Side-chain preferences of a minibinder against salmon prostamide/prostaglandin F synthase

A phenylalanine in a surface loop is the most distinctive residue of this site on prostamide/prostaglandin F synthase from Salmo salar. The site also offers loop leucines, an alanine and several basic side chains. An 87-residue minibinder meets it with its first helix and nearby strands and loops. All structures here are modelled, so every effect on binding is a prediction and not a measurement.

Target sequence: MAKIELKPVGTNLLKSVSGESVELQSLWRDKPVVLFFLRRFGCQVCRWTAAEISKLEPDLTAHGIALVGIGPEETGLKEFKEGGFFKGDLYIDEKKQCYKDLGFKRYTALSVVPAALGKKIREVTTKAKAQGIQGNFTGDLLQSGGMLIVAKGGEKVLLHFVQDSPGDYVPLEDISKALDISANVQAGERPQCNDDVCTR

Starting binder: MRIAVEGYIDEDGDLVVRFYLEDEPNRPSFALVDDNFPLEEYVKMFRFRAREYLKEMGVPVDEKVVEEAVKEFRAKARAYLRWKASQ

Predicted complex (target, then binder):
């Protein structure tokens, strides 16, 4: 993937949930930001991934890091919010210009083959079903997504992930690593070991 | 002009629907039906895919052509889902 230049993409306009226009770069002006770019709000895999990323929200907040989700169209936004899948702020890239600039391509109908039709996502959809997370086929079914993590003020790109298939996602460990933070995403504590003795 | 709609069961037990313009059989597209969604969602998915296919093939999106293909797809998907549910 070519190196991303933040200045051109940062001037792209997003629509807030209240309908106001906001530049993408305003989201990293005062703090680092995790930007999750959804394929579509009705996507079962996207909903599961959003819920997984949201497990980091308390740790992100404690470290002064913003959590933001961006969709490629308003379709399904209301249901997505009502479903409670994501703990961060939501915006719409109506022109999909951020998607284009960041390399989140739109698949073509002729490029779809049986082997690519979602067999890789079966593990994720099984997990989503087990958690009661449902989806639908509303919206642009050919749009891809990804993730962008940006340092405060746009000083540098900390992570740029381009989704290669519908089931791809960034593991929580990689997000924490890119931000250089420690995150507690489970109920228990890590074992502590000194010399040859572990307490937990 | 017509979109041909053909279905087969793959090695994982999913319905794969191959569809194409009748005079362009070497340029197909594909849609997959498993048992993760209700029939109406699969029909919605196929309608979207058929419209996008016509656009990519460079022909007008004729709603009669799309809906005739959707009718064939619906019949195949319904039969598959009923069969799958009886297993």
């Amino acid at each position: 993937m070519a190196k991303i230049e933040l200045k051109p993409v940062g001037t792209n306009l997003l629509k807030s949930v209240s309908g106001e226009s906001v530049e993408l770069q305003s989201l990293w002006r005062d703090k680092p930001v995790v930007l999750f770019f959804l394929r579509r709000f009705g996507c079962q895999v996207c909903r599961w991934t959003a819920a997984e990323i949201s497990k980091l929200e308390p740790d992100l907040t404690a470290h002064g890091i913003a959590l933001v989700g961006i969709g490629p169209e308003e379709t399904g936004l209301k249901e997505f919010k009502e479903g409670g899948f994501f703990k961060g702020d939501l915006y719409i890239d109506e022109k999909k210009q951020c998607y284009k600039d960041l390399g989140f391509k739109r698949y073509t109908a002729l490029s779809v083959v049986p082997a690519a039709l979602g067999k890789k996502i079966r593990e994720v959809t099984t997990k989503a079903k087990a958690q009661g997370i449902q989806g639908n086929f509303t919206g642009d079914l050919l749009q891809s997504g990804g993730m962008l993590i940006v340092a405060k003020g746009g000083e540098k790109v900390l992570l740029h992930f381009v989704q290669d298939s519908p089931g791809d996602y960034v593991p929580l460990e990689d997000i924490s690593k890119a931000l250089d933070i420690s995150a507690n995403v489970q109920a228990g504590e890590r074992p502590q070991c000194n010399d040859d003795v572990c307490t937990r | 002009m017509r979109i041909a709609v053909e279905g087969y069961i793959d090695e994982d037990g999913d319905l794969v629907v191959r569809f194409y313009l009748e005079d362009e059989p070497n340029r197909p597209s594909f849609a997959l039906v498993d048992d993760n969604f209700p029939l109406e969602e699969y029909v919605k998915m196929f309608r979207f895919r058929a419209r996008e296919y016509l656009k990519e093939m460079g022909v007008p999106v004729d709603e009669k052509v799309v809906e005739e293909a959707v009718k064939e797809f619906r019949a195949k998907a319904r039969a598959y889902l009923r069969w799958k549910a009886s297993q």

Each mutant is compared with the parent sequence, the best design up to that point. Mutations are always in the binder, while Q44 and all residues numbered above 100 belong to the target.

The first mutation, F37Y, adds a hydroxyl to a loop residue that rests against target G135 and the loop phenylalanine, F137. It is predicted to be neutral, and the parent stays. Tyrosine keeps both contacts and also reaches N136, to no evident advantage.

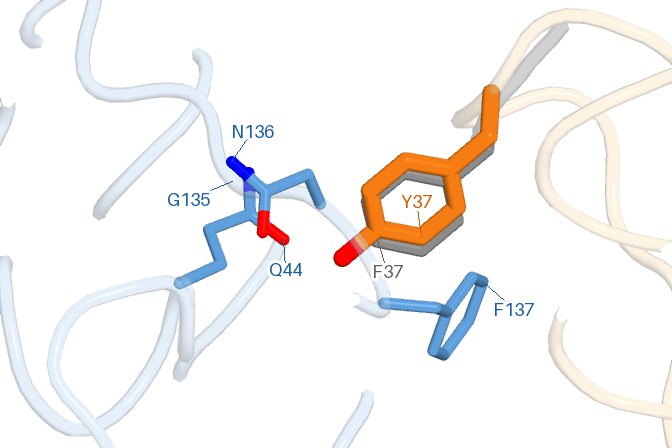
F37Y beside target G135, N136 and F137, with the old side chain in gray, the new one in orange and target residues in blue. The close-ups each come from a single predicted structure, whose polar contacts are dashed; only those that persist from model to model count as bonds in the text.

M45L branches a first-helix side chain that lies against target F137 and L141. Predicted affinity is lower. Leucine retains F137 but loses L141, probably because it lacks the reach of methionine.

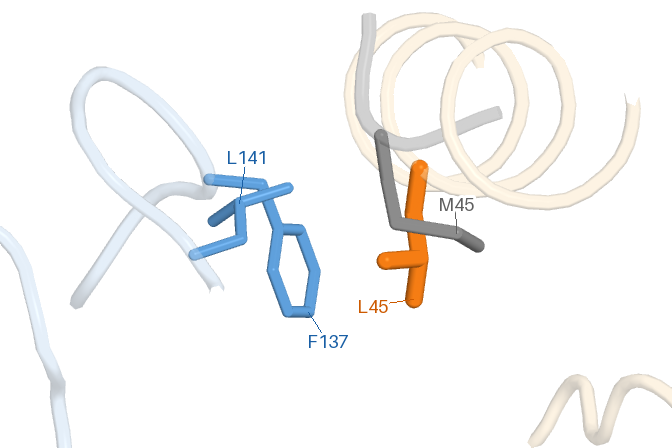
M45L with target F137 and L141.

In a binder loop, R27F replaces an arginine that leans on target L110. The modelled interface deteriorates sharply, and the binder can no longer be placed reliably. That single original contact does not explain so large an effect.

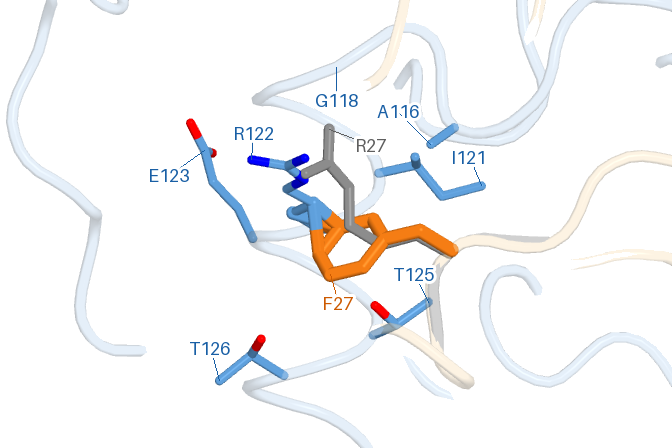
R27F near target I121, R122 and T125, with the parent superimposed on the mutant.

A31M lengthens a residue of the third strand that has no steady contact with the target. The mutation is predicted to be deleterious. Methionine only grazes target A115, and although the neighbouring backbone gains hydrogen bonds to S111, binder K44 leaves F137. The larger side chain may shift how the binder sits.

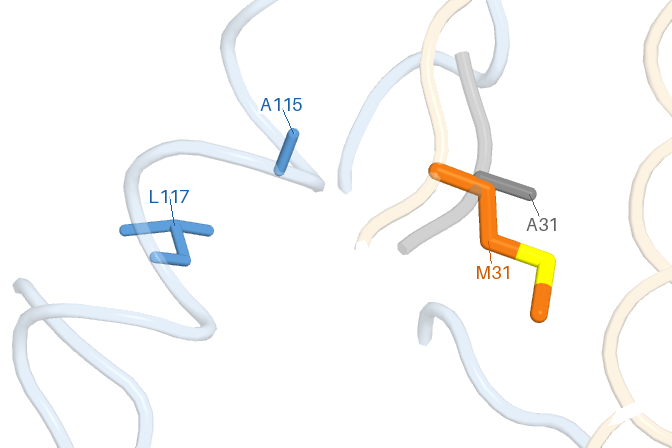
A31M with target A115 and L117.

M45Y puts a phenol ring where methionine spans target F137 and L141. Predicted affinity is much lower, and no dependable binding geometry emerges. A rigid ring with a polar tip may fit this nonpolar patch poorly.

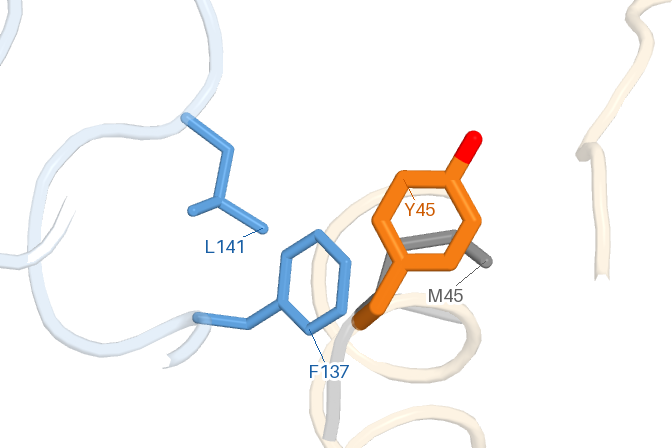
M45Y with target F137 and L141.

The next mutant combines P28S, F30I, F37Y and K44R. In the parent, loop residue P28 brushes target L110, strand residue F30 covers P114, F37 meets G135 and F137, and helical K44 touches F137 and hydrogen-bonds to T138. The modelled interface is about as good as before, so the set is not kept. S28 and I30 make backbone hydrogen bonds to S111, Y37 adds N136, and R44 lies along F137 and T138. These gains may be offset as binder E41 loses its packing with F137, and M57 with L110.

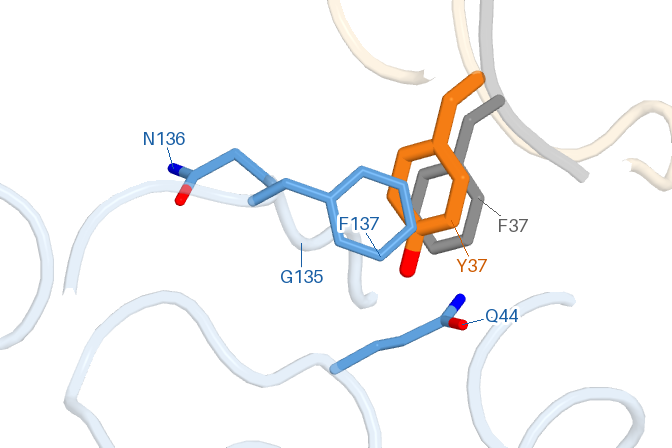
F37Y in the combined mutant, with target G135, N136 and F137.

E41M removes the charge from a first-helix residue that contacts target N136 and F137 and hydrogen-bonds to the F137 backbone. It is predicted to be strongly deleterious, leaving the binder's position uncertain. Methionine cannot replace the carboxylate as a strong hydrogen-bond acceptor, which suggests that this bond helps align the helix with the target loop.

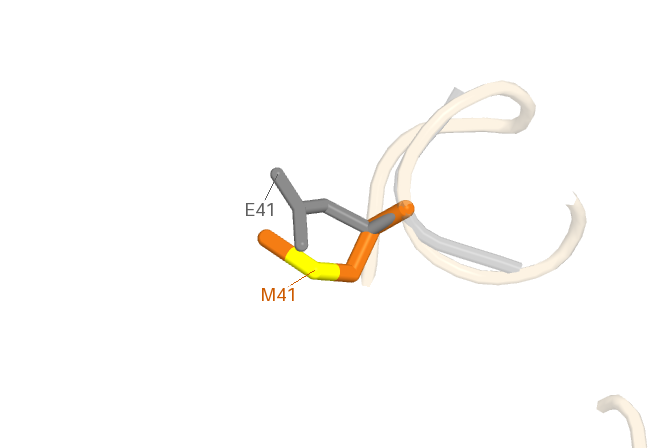
Close-up of E41M in the binder.

F30S, L32P, F37Y and M45F are introduced together. On the third strand, F30 touches target P114 and L32 has no steady partner, while F37 meets G135 and F137, and M45 meets F137 and L141. The modelled interface deteriorates. S30 and P32 engage V112 and V113, Y37 hydrogen-bonds to target Q44, and F45 keeps both partners, but binder E41 and K44 stop packing against F137. Proline may distort the strand, though its effect cannot be separated from the others.

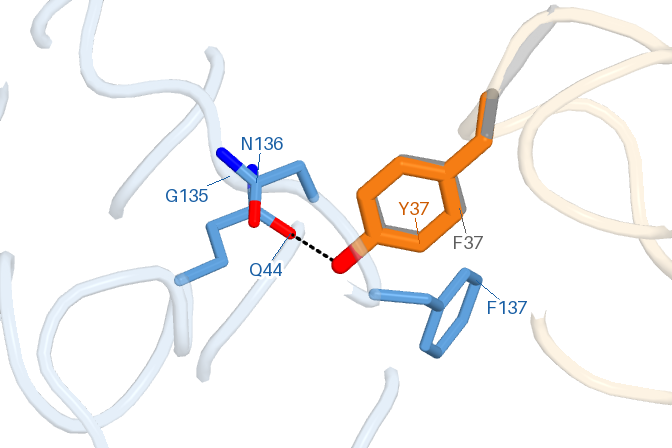
F37Y in this combination, with target Q44, G135, N136 and F137.

N36L exchanges a loop amide, hydrogen-bonded to target Q44, for a hydrocarbon of similar size. This mutant has lower predicted affinity. Leucine merely skims T125 and K129, and nearby binder residues lose packing against G135 and F137. The hydrogen bond probably steadies this edge of the interface.

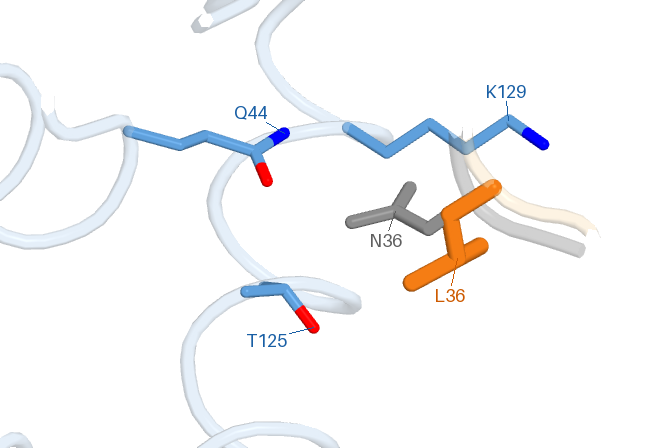
N36L with target Q44, T125 and K129.

F48I alters the middle of the first helix, where the ring lies across target D140, L141 and L142. The modelled interface deteriorates severely, with no trustworthy placement of the binder. A short, β-branched side chain presumably cannot cover the same stretch of loop.

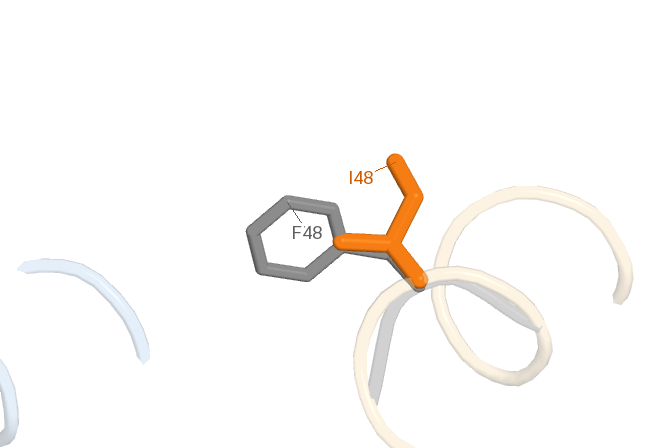
Close-up of F48I in the binder.

Another mutant carries F37S, M45W, R49N and E52I. F37 and M45 both contact target F137; further along the helix, R49 lightly touches A109, V112 and L142, and E52 meets L142 and forms a salt bridge with R106. Predicted affinity is far lower, and the complex is too uncertain for contacts to be read. The missing ring, the bulky tryptophan and the lost charge pair are all plausible causes.

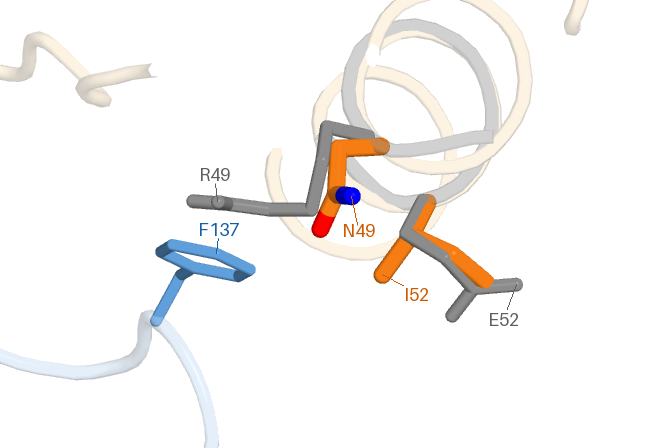
E52I and R49N with target F137, the parent superimposed on the mutant.

D12E, F30I, A31V and K44R come next. Loop residue D12 forms salt bridges with target K119 and R122, F30 rests on P114, A31 has no steady contact, and K44 engages F137 and T138. Predicted affinity is higher, and this mutant becomes the parent sequence. E12 lies against R122, I30 just reaches S111, V31 remains without a partner, and R44 runs along F137 and T138. These contacts do not explain the gain, and no single mutation can be credited.

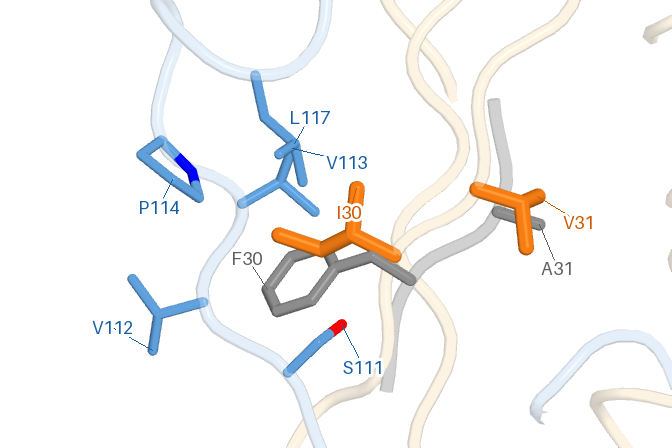
F30I and A31V with target S111, V112, V113 and P114.

F48Y adds a hydroxyl to the ring covering target D140, L141 and L142. The change is predicted to be deleterious. Tyrosine keeps that packing and hydrogen-bonds to R106 and D140, while binder E56 loses its packing against A109. The new bonds may not repay the cost of taking the hydroxyl out of water.

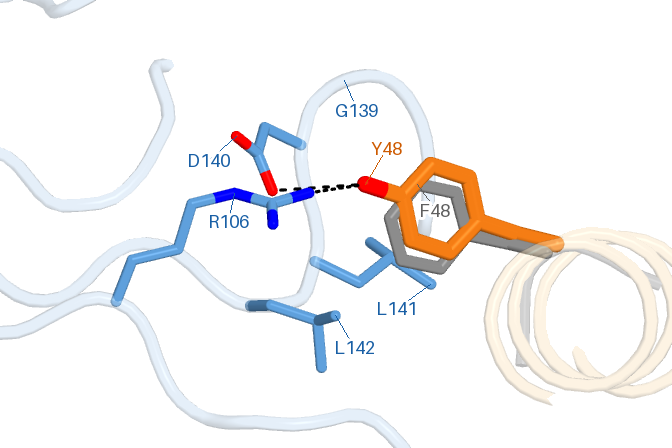
F48Y with target R106, D140, L141 and L142.

D14Y, E41D, R44H and E52L all replace charged residues. D14, on the second strand, pairs with target R122; E41 contacts N136 and the F137 backbone; R44 touches F137 and T138; and E52 pairs with R106 beside L142. Together they are predicted to be strongly deleterious. Each new side chain still touches the target, but both salt bridges and the backbone hydrogen bond are gone, and binder M45 loses L141. Packing alone seems a poor substitute for these polar interactions.

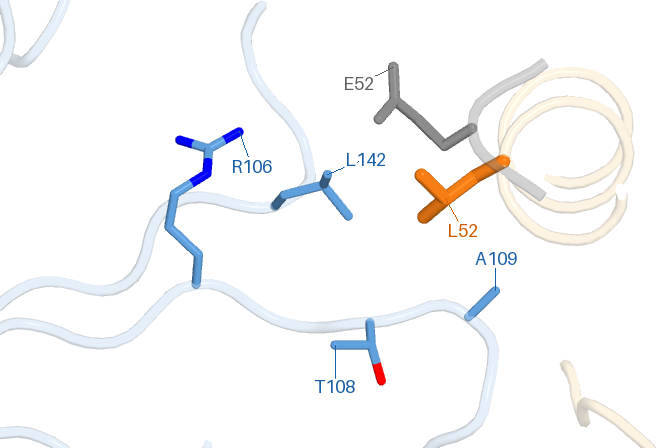
E52L with target R106, T108, A109 and L142.

F37Y is now made alone in the current parent, where F37 contacts target Q44, G135 and F137. The modelled interface improves slightly, and the mutation is carried forward. Tyrosine trades Q44 for N136, perhaps fitting the loop more closely. Given its neutral result in the starting binder, the preference appears small and may depend on the surrounding sequence.

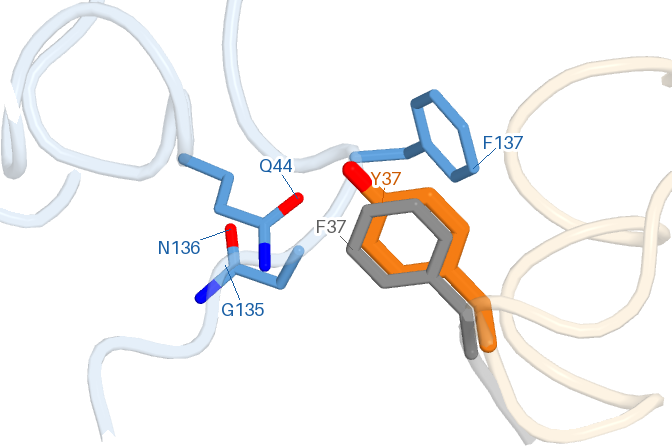
F37Y with target Q44, G135, N136 and F137.

R49M replaces a first-helix arginine that makes only glancing contact with target A109 and L142. Predicted affinity is much higher, and the mutant becomes the parent sequence. Methionine settles against both residues, and elsewhere binder E12 gains a salt bridge with R122. A flexible, uncharged chain probably suits this nonpolar patch better than a guanidinium group, which is costly to bury.

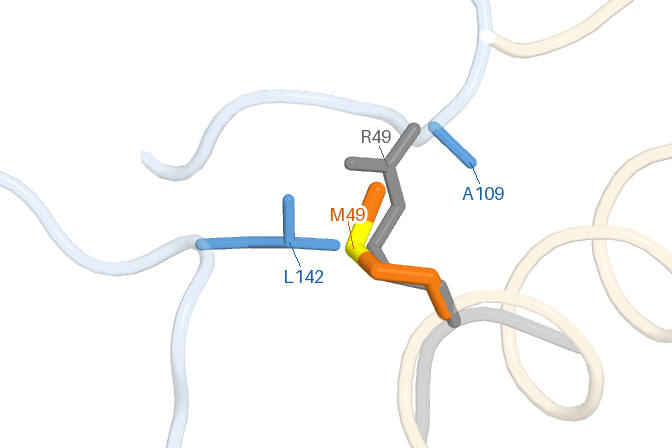
R49M with target A109 and L142.

E12D, M45F, F48Y and R78E are then combined. E12 pairs with target K119 and R122, M45 spans F137 and L141, F48 covers D140 to L142, and R78, on the second helix, has no steady contact. The set is predicted to be mildly deleterious and is not kept. D12 pairs only with K119, F45 retains both partners, and Y48 hydrogen-bonds to D140 and the L141 backbone but leaves L142. Binder E52 also loses its bridge to R106. These losses may outweigh the new contacts, though no one mutation can be blamed.

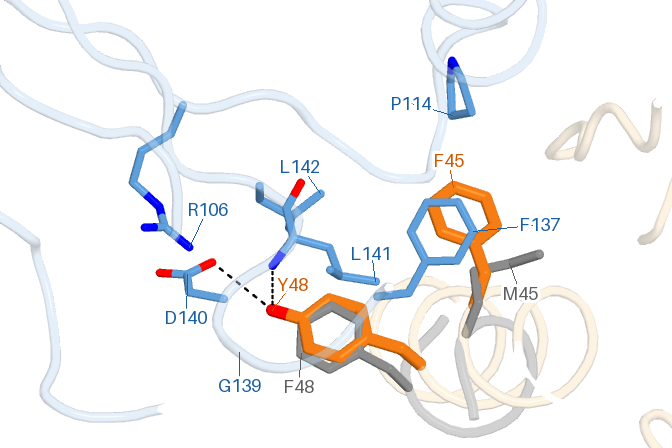
F48Y and M45F with target R106, F137, D140, L141 and L142.

The best design overall carries D12E, F30I, A31V, F37Y, K44R and R49M. Its interface is modelled with confidence, and its predicted affinity is much higher than that of the starting binder.

Final binder: MRIAVEGYIDEEGDLVVRFYLEDEPNRPSIVLVDDNYPLEEYVRMFRFMAREYLKEMGVPVDEKVVEEAVKEFRAKARAYLRWKASQ

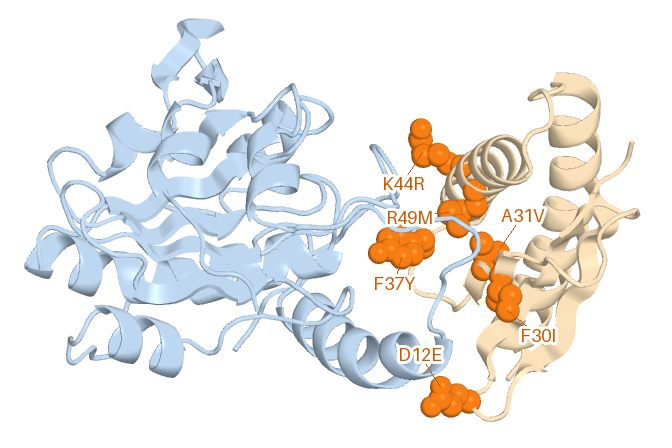
The final complex, with the target in pale blue, the binder in pale orange and side chains that differ from the start as orange spheres.

The predictions favor a binder whose first helix lays nonpolar side chains across target F137, L141, L142 and A109. Methionine is preferred at 45, phenylalanine at 48 and methionine at 49, the last giving the clearest gain from a single mutation. Around F137, the favored design has an aromatic residue at 37, marginally tyrosine, supported by Y42 and R44. Further along the helix, Y53, E56 and M57 cover target T108 to L110, although these positions are not varied.

Polar contacts frame this core. The models favor keeping asparagine at 36 for target Q44 and glutamate at 41 for the F137 backbone. Acidic residues at 12, 14 and 52 complement target K119, R122 and R106, though the evidence comes only from combined mutations. The predictions argue against leucine at 36, methionine at 41, leucine or tyrosine at 45, and isoleucine or tyrosine at 48, and also against phenylalanine at 27 and methionine at 31, where the original residues make little contact with the target.